Q: The target is an interleukin-8-like protein: MNSKVTLIILILFALYMDSTQAGRTGMNLRCNCIKTRSKPIHPKLIQDIKILKSRPHCPNVEIIVSVKGNEVCLNPKALWVKMIVNSFFKKQMNFSEEKADV

The starting minibinder is: SLDKAKKALLELFTEIMLILTDRENYDGEELDEQKAARKEFEKKLEKAKSLEEAMDAFEDVILKVAKKNGKTDEAKDKIAEAMKMVLEVVANN

Co-folded model of the target and the binder:
């Protein structure tokens, strides 16, 4: 293989690799939630709640709920979401305390 | 501010209506009962000139729906929680 052609191929490959790595530095690519649901949910439908704290790759707090076997993102700042979260963890906290006493 | 309080009350009203009417289909359209209650509450909110008037309207409409659905005790609990949340919103600016 011609050494000039080999050198050109290596240079093009290195440029290609740099370009692809630059595209991976976006913080938004690591948040789990792109959109949050705006329409309220009956609390009875919430099977589980995951709260993801602010972290280096996603500065937003994220609330992800399980509803009918699906995961749905909720806005942590919405008051109806806060009402759901308060009710869910109040119920869960009481259950844990009762079990620990026994 | 009163406008901030009214927005907060309306948001919480919507969630409480789902609870009181057992509306478990979260993708469905509002039922006629929910629409009527929301319209009544919105009308009273527009006329309310104080936080006290807005909260009285909130309680009155919610308890009316709760009585029709046999959920007065649950409604009282949710009203108290909602009013506390609204007072915190107003106090924190």

A: All structures and binding effects discussed here are computed predictions, not measurements.

Q: True or false: with p.Thr14Ala and p.Leu18Met in helix 1, the binder no longer binds the target as well as the starting design.

A: False; it is predicted to bind about as well. Binder Ala14 gives up most of threonine's contact with target Pro40, while Met18 covers the target's Pro40 and Ile41 as leucine does. Elsewhere, binder Glu15 and Glu24 gain hydrogen bonds and Gly28 loses one, so the changes may offset each other. The starting design remains the running best.

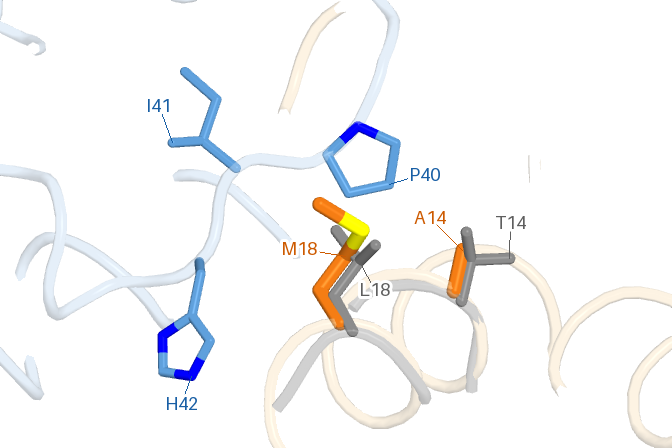
Mutations p.Thr14Ala and p.Leu18Met beside target Pro40, Ile41 and His42, with old side chains gray, new ones orange and target residues blue. In every panel, a dashed line is a polar contact in that particular model; the text counts only contacts that most of the models share.

Q: True or false: the p.Lys78Leu candidate, altered in helix 4, would outperform the running best.

A: False, the two would roughly tie in predicted binding. Binder Lys78 hydrogen-bonds to target Ser87, whereas leucine only grazes target Met83. The backbone bond from binder Gly28 to target Lys39 also disappears, so neither bond seems essential.

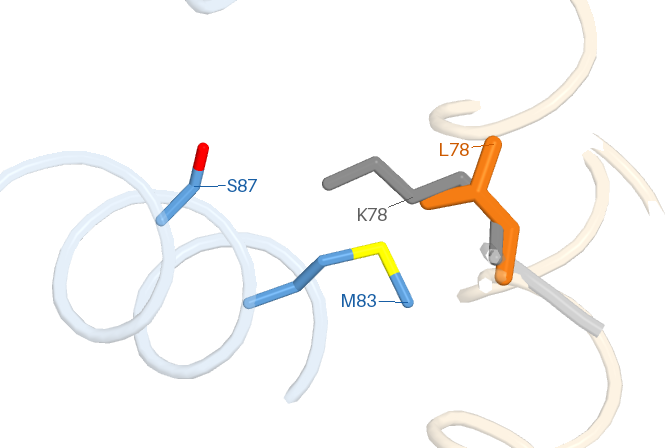
Mutation p.Lys78Leu with target Met83 and Ser87.

Q: Would you expect p.Ala82Leu, also in helix 4, to help this binder engage the target?

A: No, it is predicted to hinder engagement severely. Binder Ala82 lies just within reach of target Met83, and with leucine no reliable complex emerges. There may be too little room for a larger side chain.

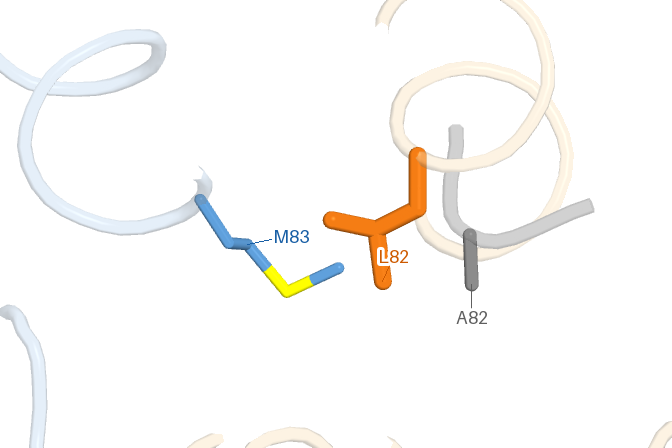
Mutation p.Ala82Leu overlaid on the earlier pose, near target Met83.

Q: What is the expected binding outcome of p.Met85Tyr, a turn further along?

A: Probably greatly diminished binding. Binder Met85 rests against target Lys82 and Met83, but the tyrosine candidate cannot be placed with confidence. A flexible methionine may fit this surface in a way that a rigid ring cannot.

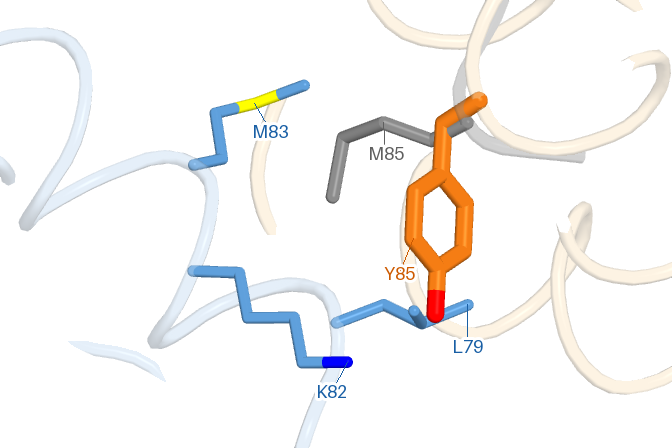
Mutation p.Met85Tyr overlaid on the earlier pose, with target Leu79, Lys82 and Met83.

Q: Consider p.Leu12Asp in helix 1 with p.Tyr26Met in the following loop. Do they raise, lower, or preserve binding?

A: They lower predicted binding sharply, leaving no dependable pose. In the running best, Leu12 meets target Leu79 and Met83, and binder Tyr26 meets target Arg37, Ile41 and Val67. Burying aspartate's charge against hydrophobic residues is a plausible cause, though neither mutation is tested alone.

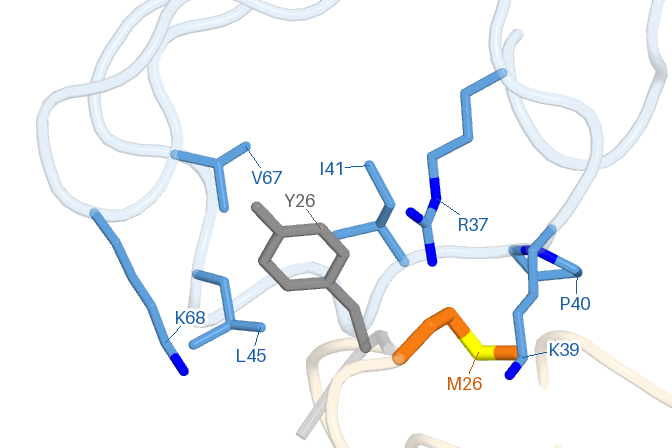
Mutation p.Tyr26Met overlaid on the earlier pose, near target Arg37, Ile41 and Val67.

Q: True or false: with p.Glu11Trp and p.Thr14Leu in helix 1, the binder no longer binds as well as the running best.

A: True, it is predicted to bind far less well, and its placement is uncertain. Binder Glu11 hydrogen-bonds to the backbone of target Leu79 and Trp80, an acceptor role that tryptophan's side chain cannot fill. Leucine in place of binder Thr14 might also crowd target Pro40.

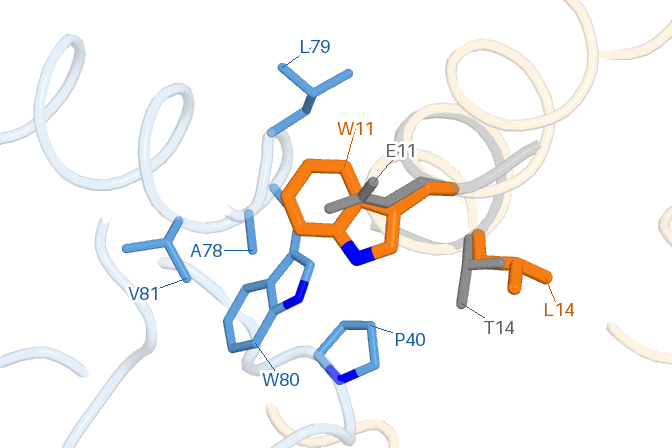
Mutations p.Glu11Trp and p.Thr14Leu overlaid on the earlier pose, near target Pro40, Leu79 and Trp80.

Q: True or false: a candidate with p.Leu12Tyr and p.Ile19Lys, both in helix 1, would outperform the running best.

A: False, it is expected to underperform badly, with no convincing bound arrangement. Both original residues make nonpolar contacts: binder Leu12 with target Leu79 and Met83, and binder Ile19 with target Pro43. Extra bulk at the first site or charge at the second could be responsible.

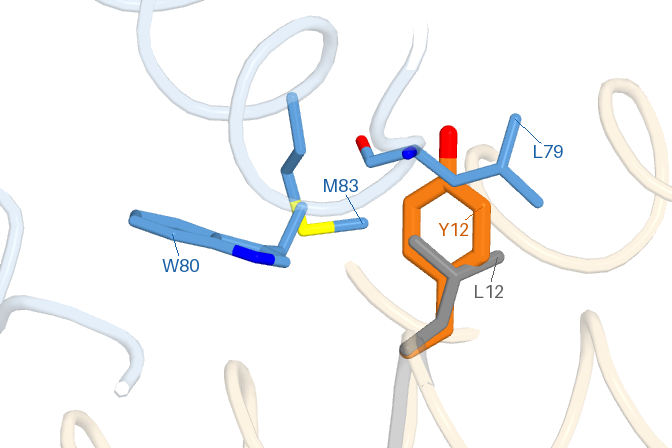
Mutation p.Leu12Tyr overlaid on the earlier pose, with target Leu79, Trp80 and Met83.

Q: Would you expect the loop mutation p.Tyr26Trp to help engagement?

A: No, predicted engagement seems unaffected. Binder Trp26 keeps the backbone hydrogen bond to target Arg37 and the packing against Arg37 and Val67, while trading the target's Ile41 for Leu45, Lys68 and Val72. The larger ring reaches further without evident benefit.

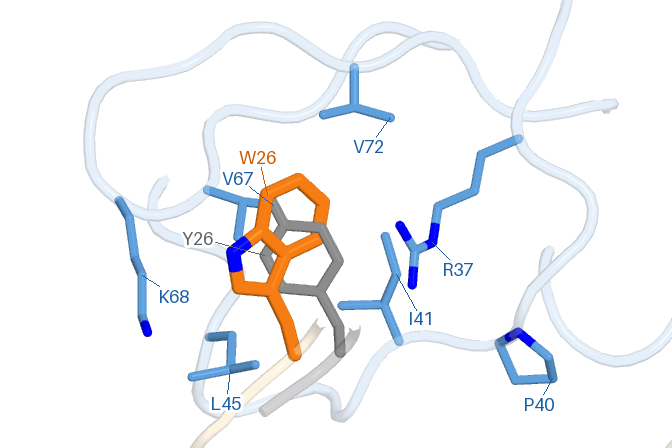
Mutation p.Tyr26Trp among target Arg37, Ile41, Leu45, Val67, Lys68 and Val72.

Q: What is the expected outcome of p.Glu24Asp with p.Tyr26Asp in that loop?

A: Probably unchanged binding. The shorter Asp24 loses the salt bridge to target Lys44, binder Asp26 only skims target Arg37, and binder Asp27 loses its salt bridge to that arginine. The contacts do not explain why these losses cost so little.

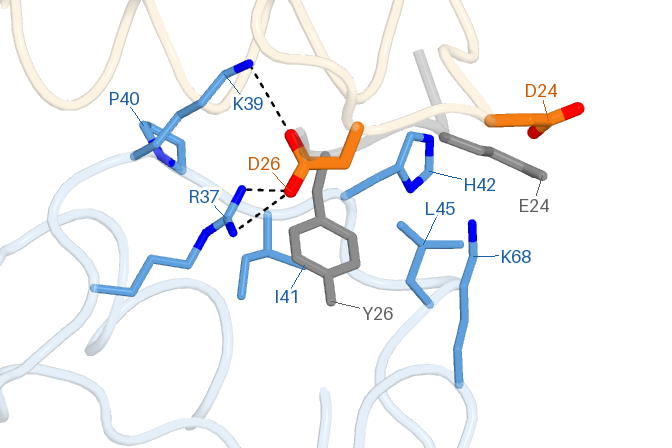
Mutations p.Glu24Asp and p.Tyr26Asp near target Arg37, Ile41, Leu45 and Lys68.

Q: Consider p.Ile19Met in helix 1 with p.Ala82Leu in helix 4. Do they raise, lower, or preserve binding?

A: They lower it greatly in the prediction. Without a trustworthy pose, it is unclear whether binder Met19 could keep isoleucine's contact with target Pro43. Since p.Ala82Leu is very damaging alone, it could account for the result.

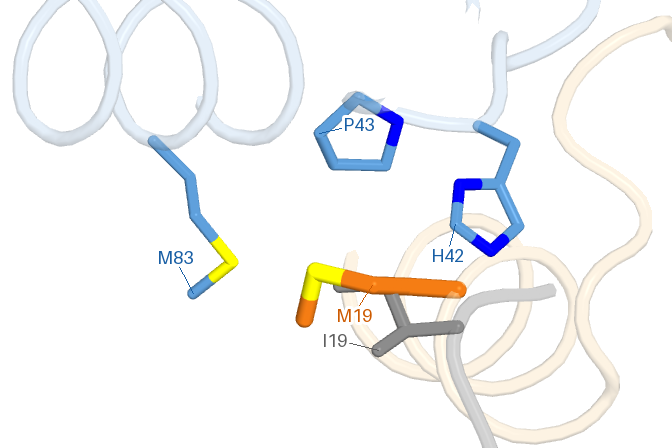
Mutation p.Ile19Met overlaid on the earlier pose, with target His42, Pro43 and Met83.

Q: True or false: with p.Thr14Ser in helix 1 and p.Gly28Asp in the loop, the binder no longer binds as well as the running best.

A: False; modelled binding is about the same. Binder Ser14 retains little contact with target Pro40, and binder Asp28 lacks glycine's backbone hydrogen bond to target Lys39, forming no salt bridge in exchange. Both contacts appear dispensable. The starting design is still the running best.

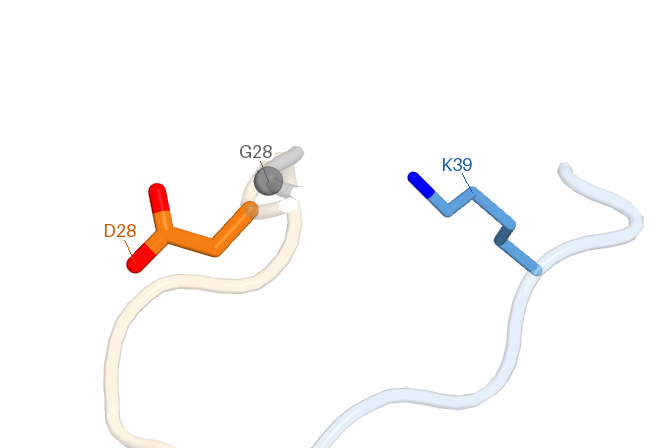
Mutation p.Gly28Asp beside target Lys39.

Q: True or false: the p.Arg23Asn candidate, altered in the loop, would outperform the running best.

A: True, it is predicted to outperform it, and it becomes the running best. Arginine and asparagine alike only brush target His42, while binder Tyr26 shifts its packing from target Arg37, Ile41 and Val67 to Pro40. Direct contacts do not explain the gain. Removing a positive charge near a lysine-rich target surface, or changing the loop's shape, might help.

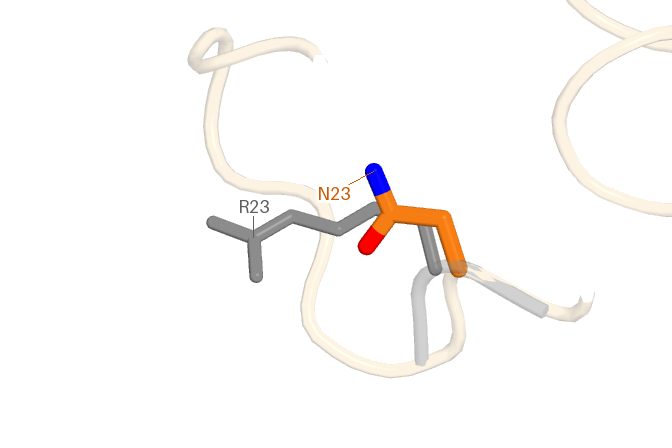
Mutation p.Arg23Asn, with no target residue close enough to be drawn.

Q: Would you expect p.Glu11Gln with p.Glu15Lys, in helix 1, to help engagement?

A: No, they are predicted to hinder it severely, and no credible pose remains. Glutamine removes the charge that may strengthen binder Glu11's bonds to the backbone of target Leu79 and Trp80. Lysine reverses the charge where binder Glu15 lies against target Trp80 and Ile84. Either or both could matter.

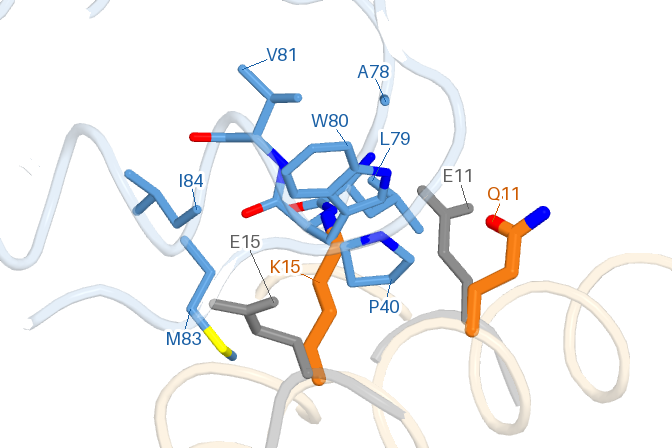
Mutations p.Glu11Gln and p.Glu15Lys overlaid on the earlier pose, near target Leu79, Trp80 and Ile84.

Q: What is the expected outcome of p.Glu15Tyr in helix 1 with p.Asn23Thr in the loop?

A: Probably improved binding, and both are carried forward. Binder Tyr15 keeps glutamate's contacts with target Trp80 and Ile84 and adds Pro40, Pro43 and Met83, a nonpolar patch that plausibly prefers a ring to a charge. Binder Thr23 still hardly reaches target His42. Meanwhile, binder Tyr26 moves from target Pro40 back onto Arg37, and binder Ile16 leaves target Met83. Tyrosine offers the clearer rationale, but the two mutations' effects are not separated.

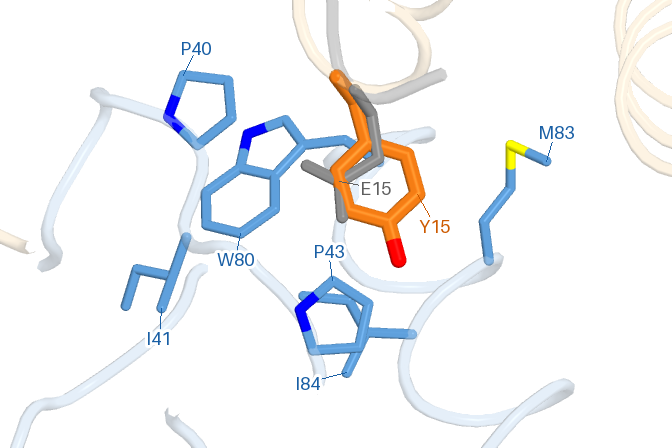
Mutation p.Glu15Tyr among target Pro40, Pro43, Trp80, Met83 and Ile84.

Q: Consider p.Leu18His in helix 1 with p.Asp27Arg in the loop. Do they raise, lower, or preserve binding?

A: They lower predicted binding. Binder Leu18 covers target Pro40, Ile41 and His42, whereas the more polar histidine keeps only Pro40. Binder Arg27, like the aspartate, makes little contact, but brings positive charge near target Arg37 and Lys39. Binder Tyr15 and Tyr26 also lose contacts. Poorer packing or repulsion may outweigh a new salt bridge from binder Asp22 to target Lys44.

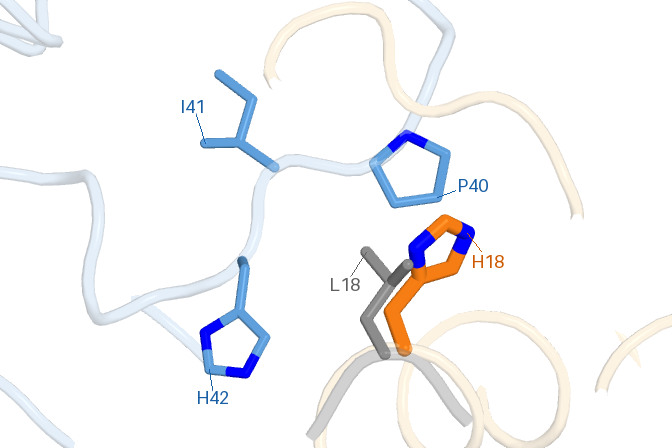
Mutation p.Leu18His beside target Pro40, Ile41 and His42.

Q: True or false: with p.Glu24Tyr in the loop and p.Met55Leu in helix 3, the binder no longer binds as well as the running best.

A: False; it is predicted to bind better, so both join the running best. Binder Tyr24 lies against target His42, Lys44 and Leu45 as glutamate does, without the salt bridge to Lys44. Binder Tyr26 loses a hydrogen bond to target Arg37 and contact with Ile41. Binder residue 55 has no consistent target contact in either form. The ring may pack better, or leucine may steady the binder's fold.

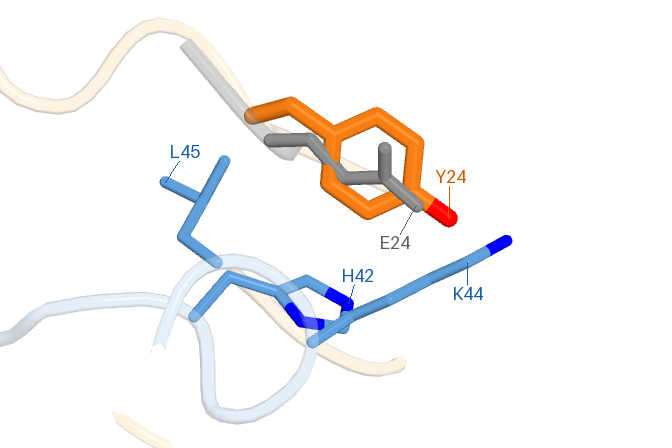
Mutation p.Glu24Tyr with target His42, Lys44 and Leu45.

Q: True or false: a candidate with p.Leu12Ile in helix 1 and p.Tyr26Gly in the loop would outperform the running best.

A: False, it is expected to underperform. Binder Ile12 still meets target Leu79 and Met83. Binder Gly26 keeps the backbone bond to target Arg37 but loses the ring's packing against Arg37, Leu45, Val67 and Lys68. Since an earlier candidate tolerates aspartate here, lost packing may not be the whole explanation. Glycine's flexibility or isoleucine's different shape could contribute.

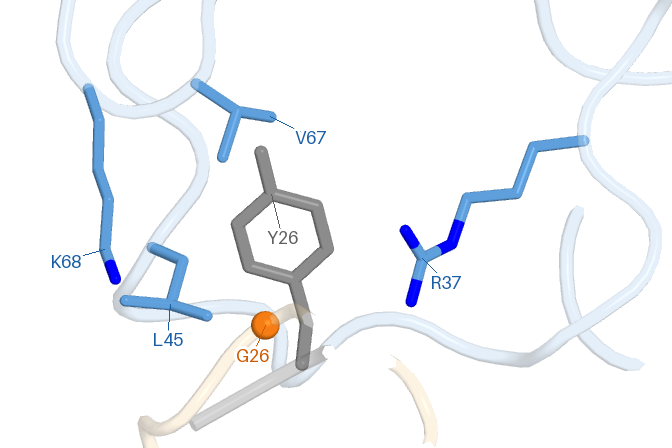
Mutation p.Tyr26Gly with target Arg37, Leu45, Val67 and Lys68.

Q: Which candidate is best overall?

A: The one carrying p.Glu15Tyr, p.Arg23Thr, p.Glu24Tyr and p.Met55Leu relative to the start, which it far surpasses in predicted binding. Its interface is confidently modelled, and its sequence is: SLDKAKKALLELFTYIMLILTDTYNYDGEELDEQKAARKEFEKKLEKAKSLEEALDAFEDVILKVAKKNGKTDEAKDKIAEAMKMVLEVVANN

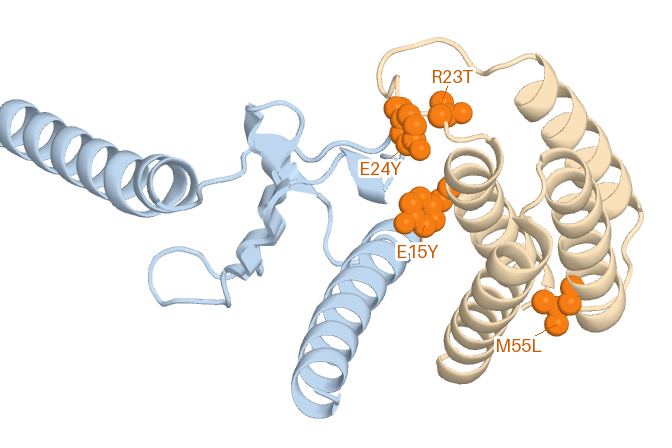
The whole final complex, with the target pale blue, the binder pale orange and side chains that differ from the start as orange spheres.

Q: What does this target want from a binder?

A: The predictions favor a largely nonpolar face covering target Pro40 to Pro43 and the target helix bearing Leu79, Trp80, Met83 and Ile84. Binder helix 1 supplies aliphatic Leu12, Leu18 and Ile19, an aromatic ring at 15, and Glu11 to accept backbone hydrogen bonds. Helix 4 adds flexible Met85 and nonpolar Val89, with a small residue at 82.

In the binder's loop, they favor a small neutral residue over arginine at 23, and tyrosine at 24, at least alongside Leu55. Positions 14, 26, 28 and 78 tolerate some variation. The clearest things to avoid are leucine at 82 and tyrosine at 85. Paired mutations also caution against replacing Glu11 or Leu12, putting lysine at 15 or 19, combining His18 with Arg27, and using glycine at 26.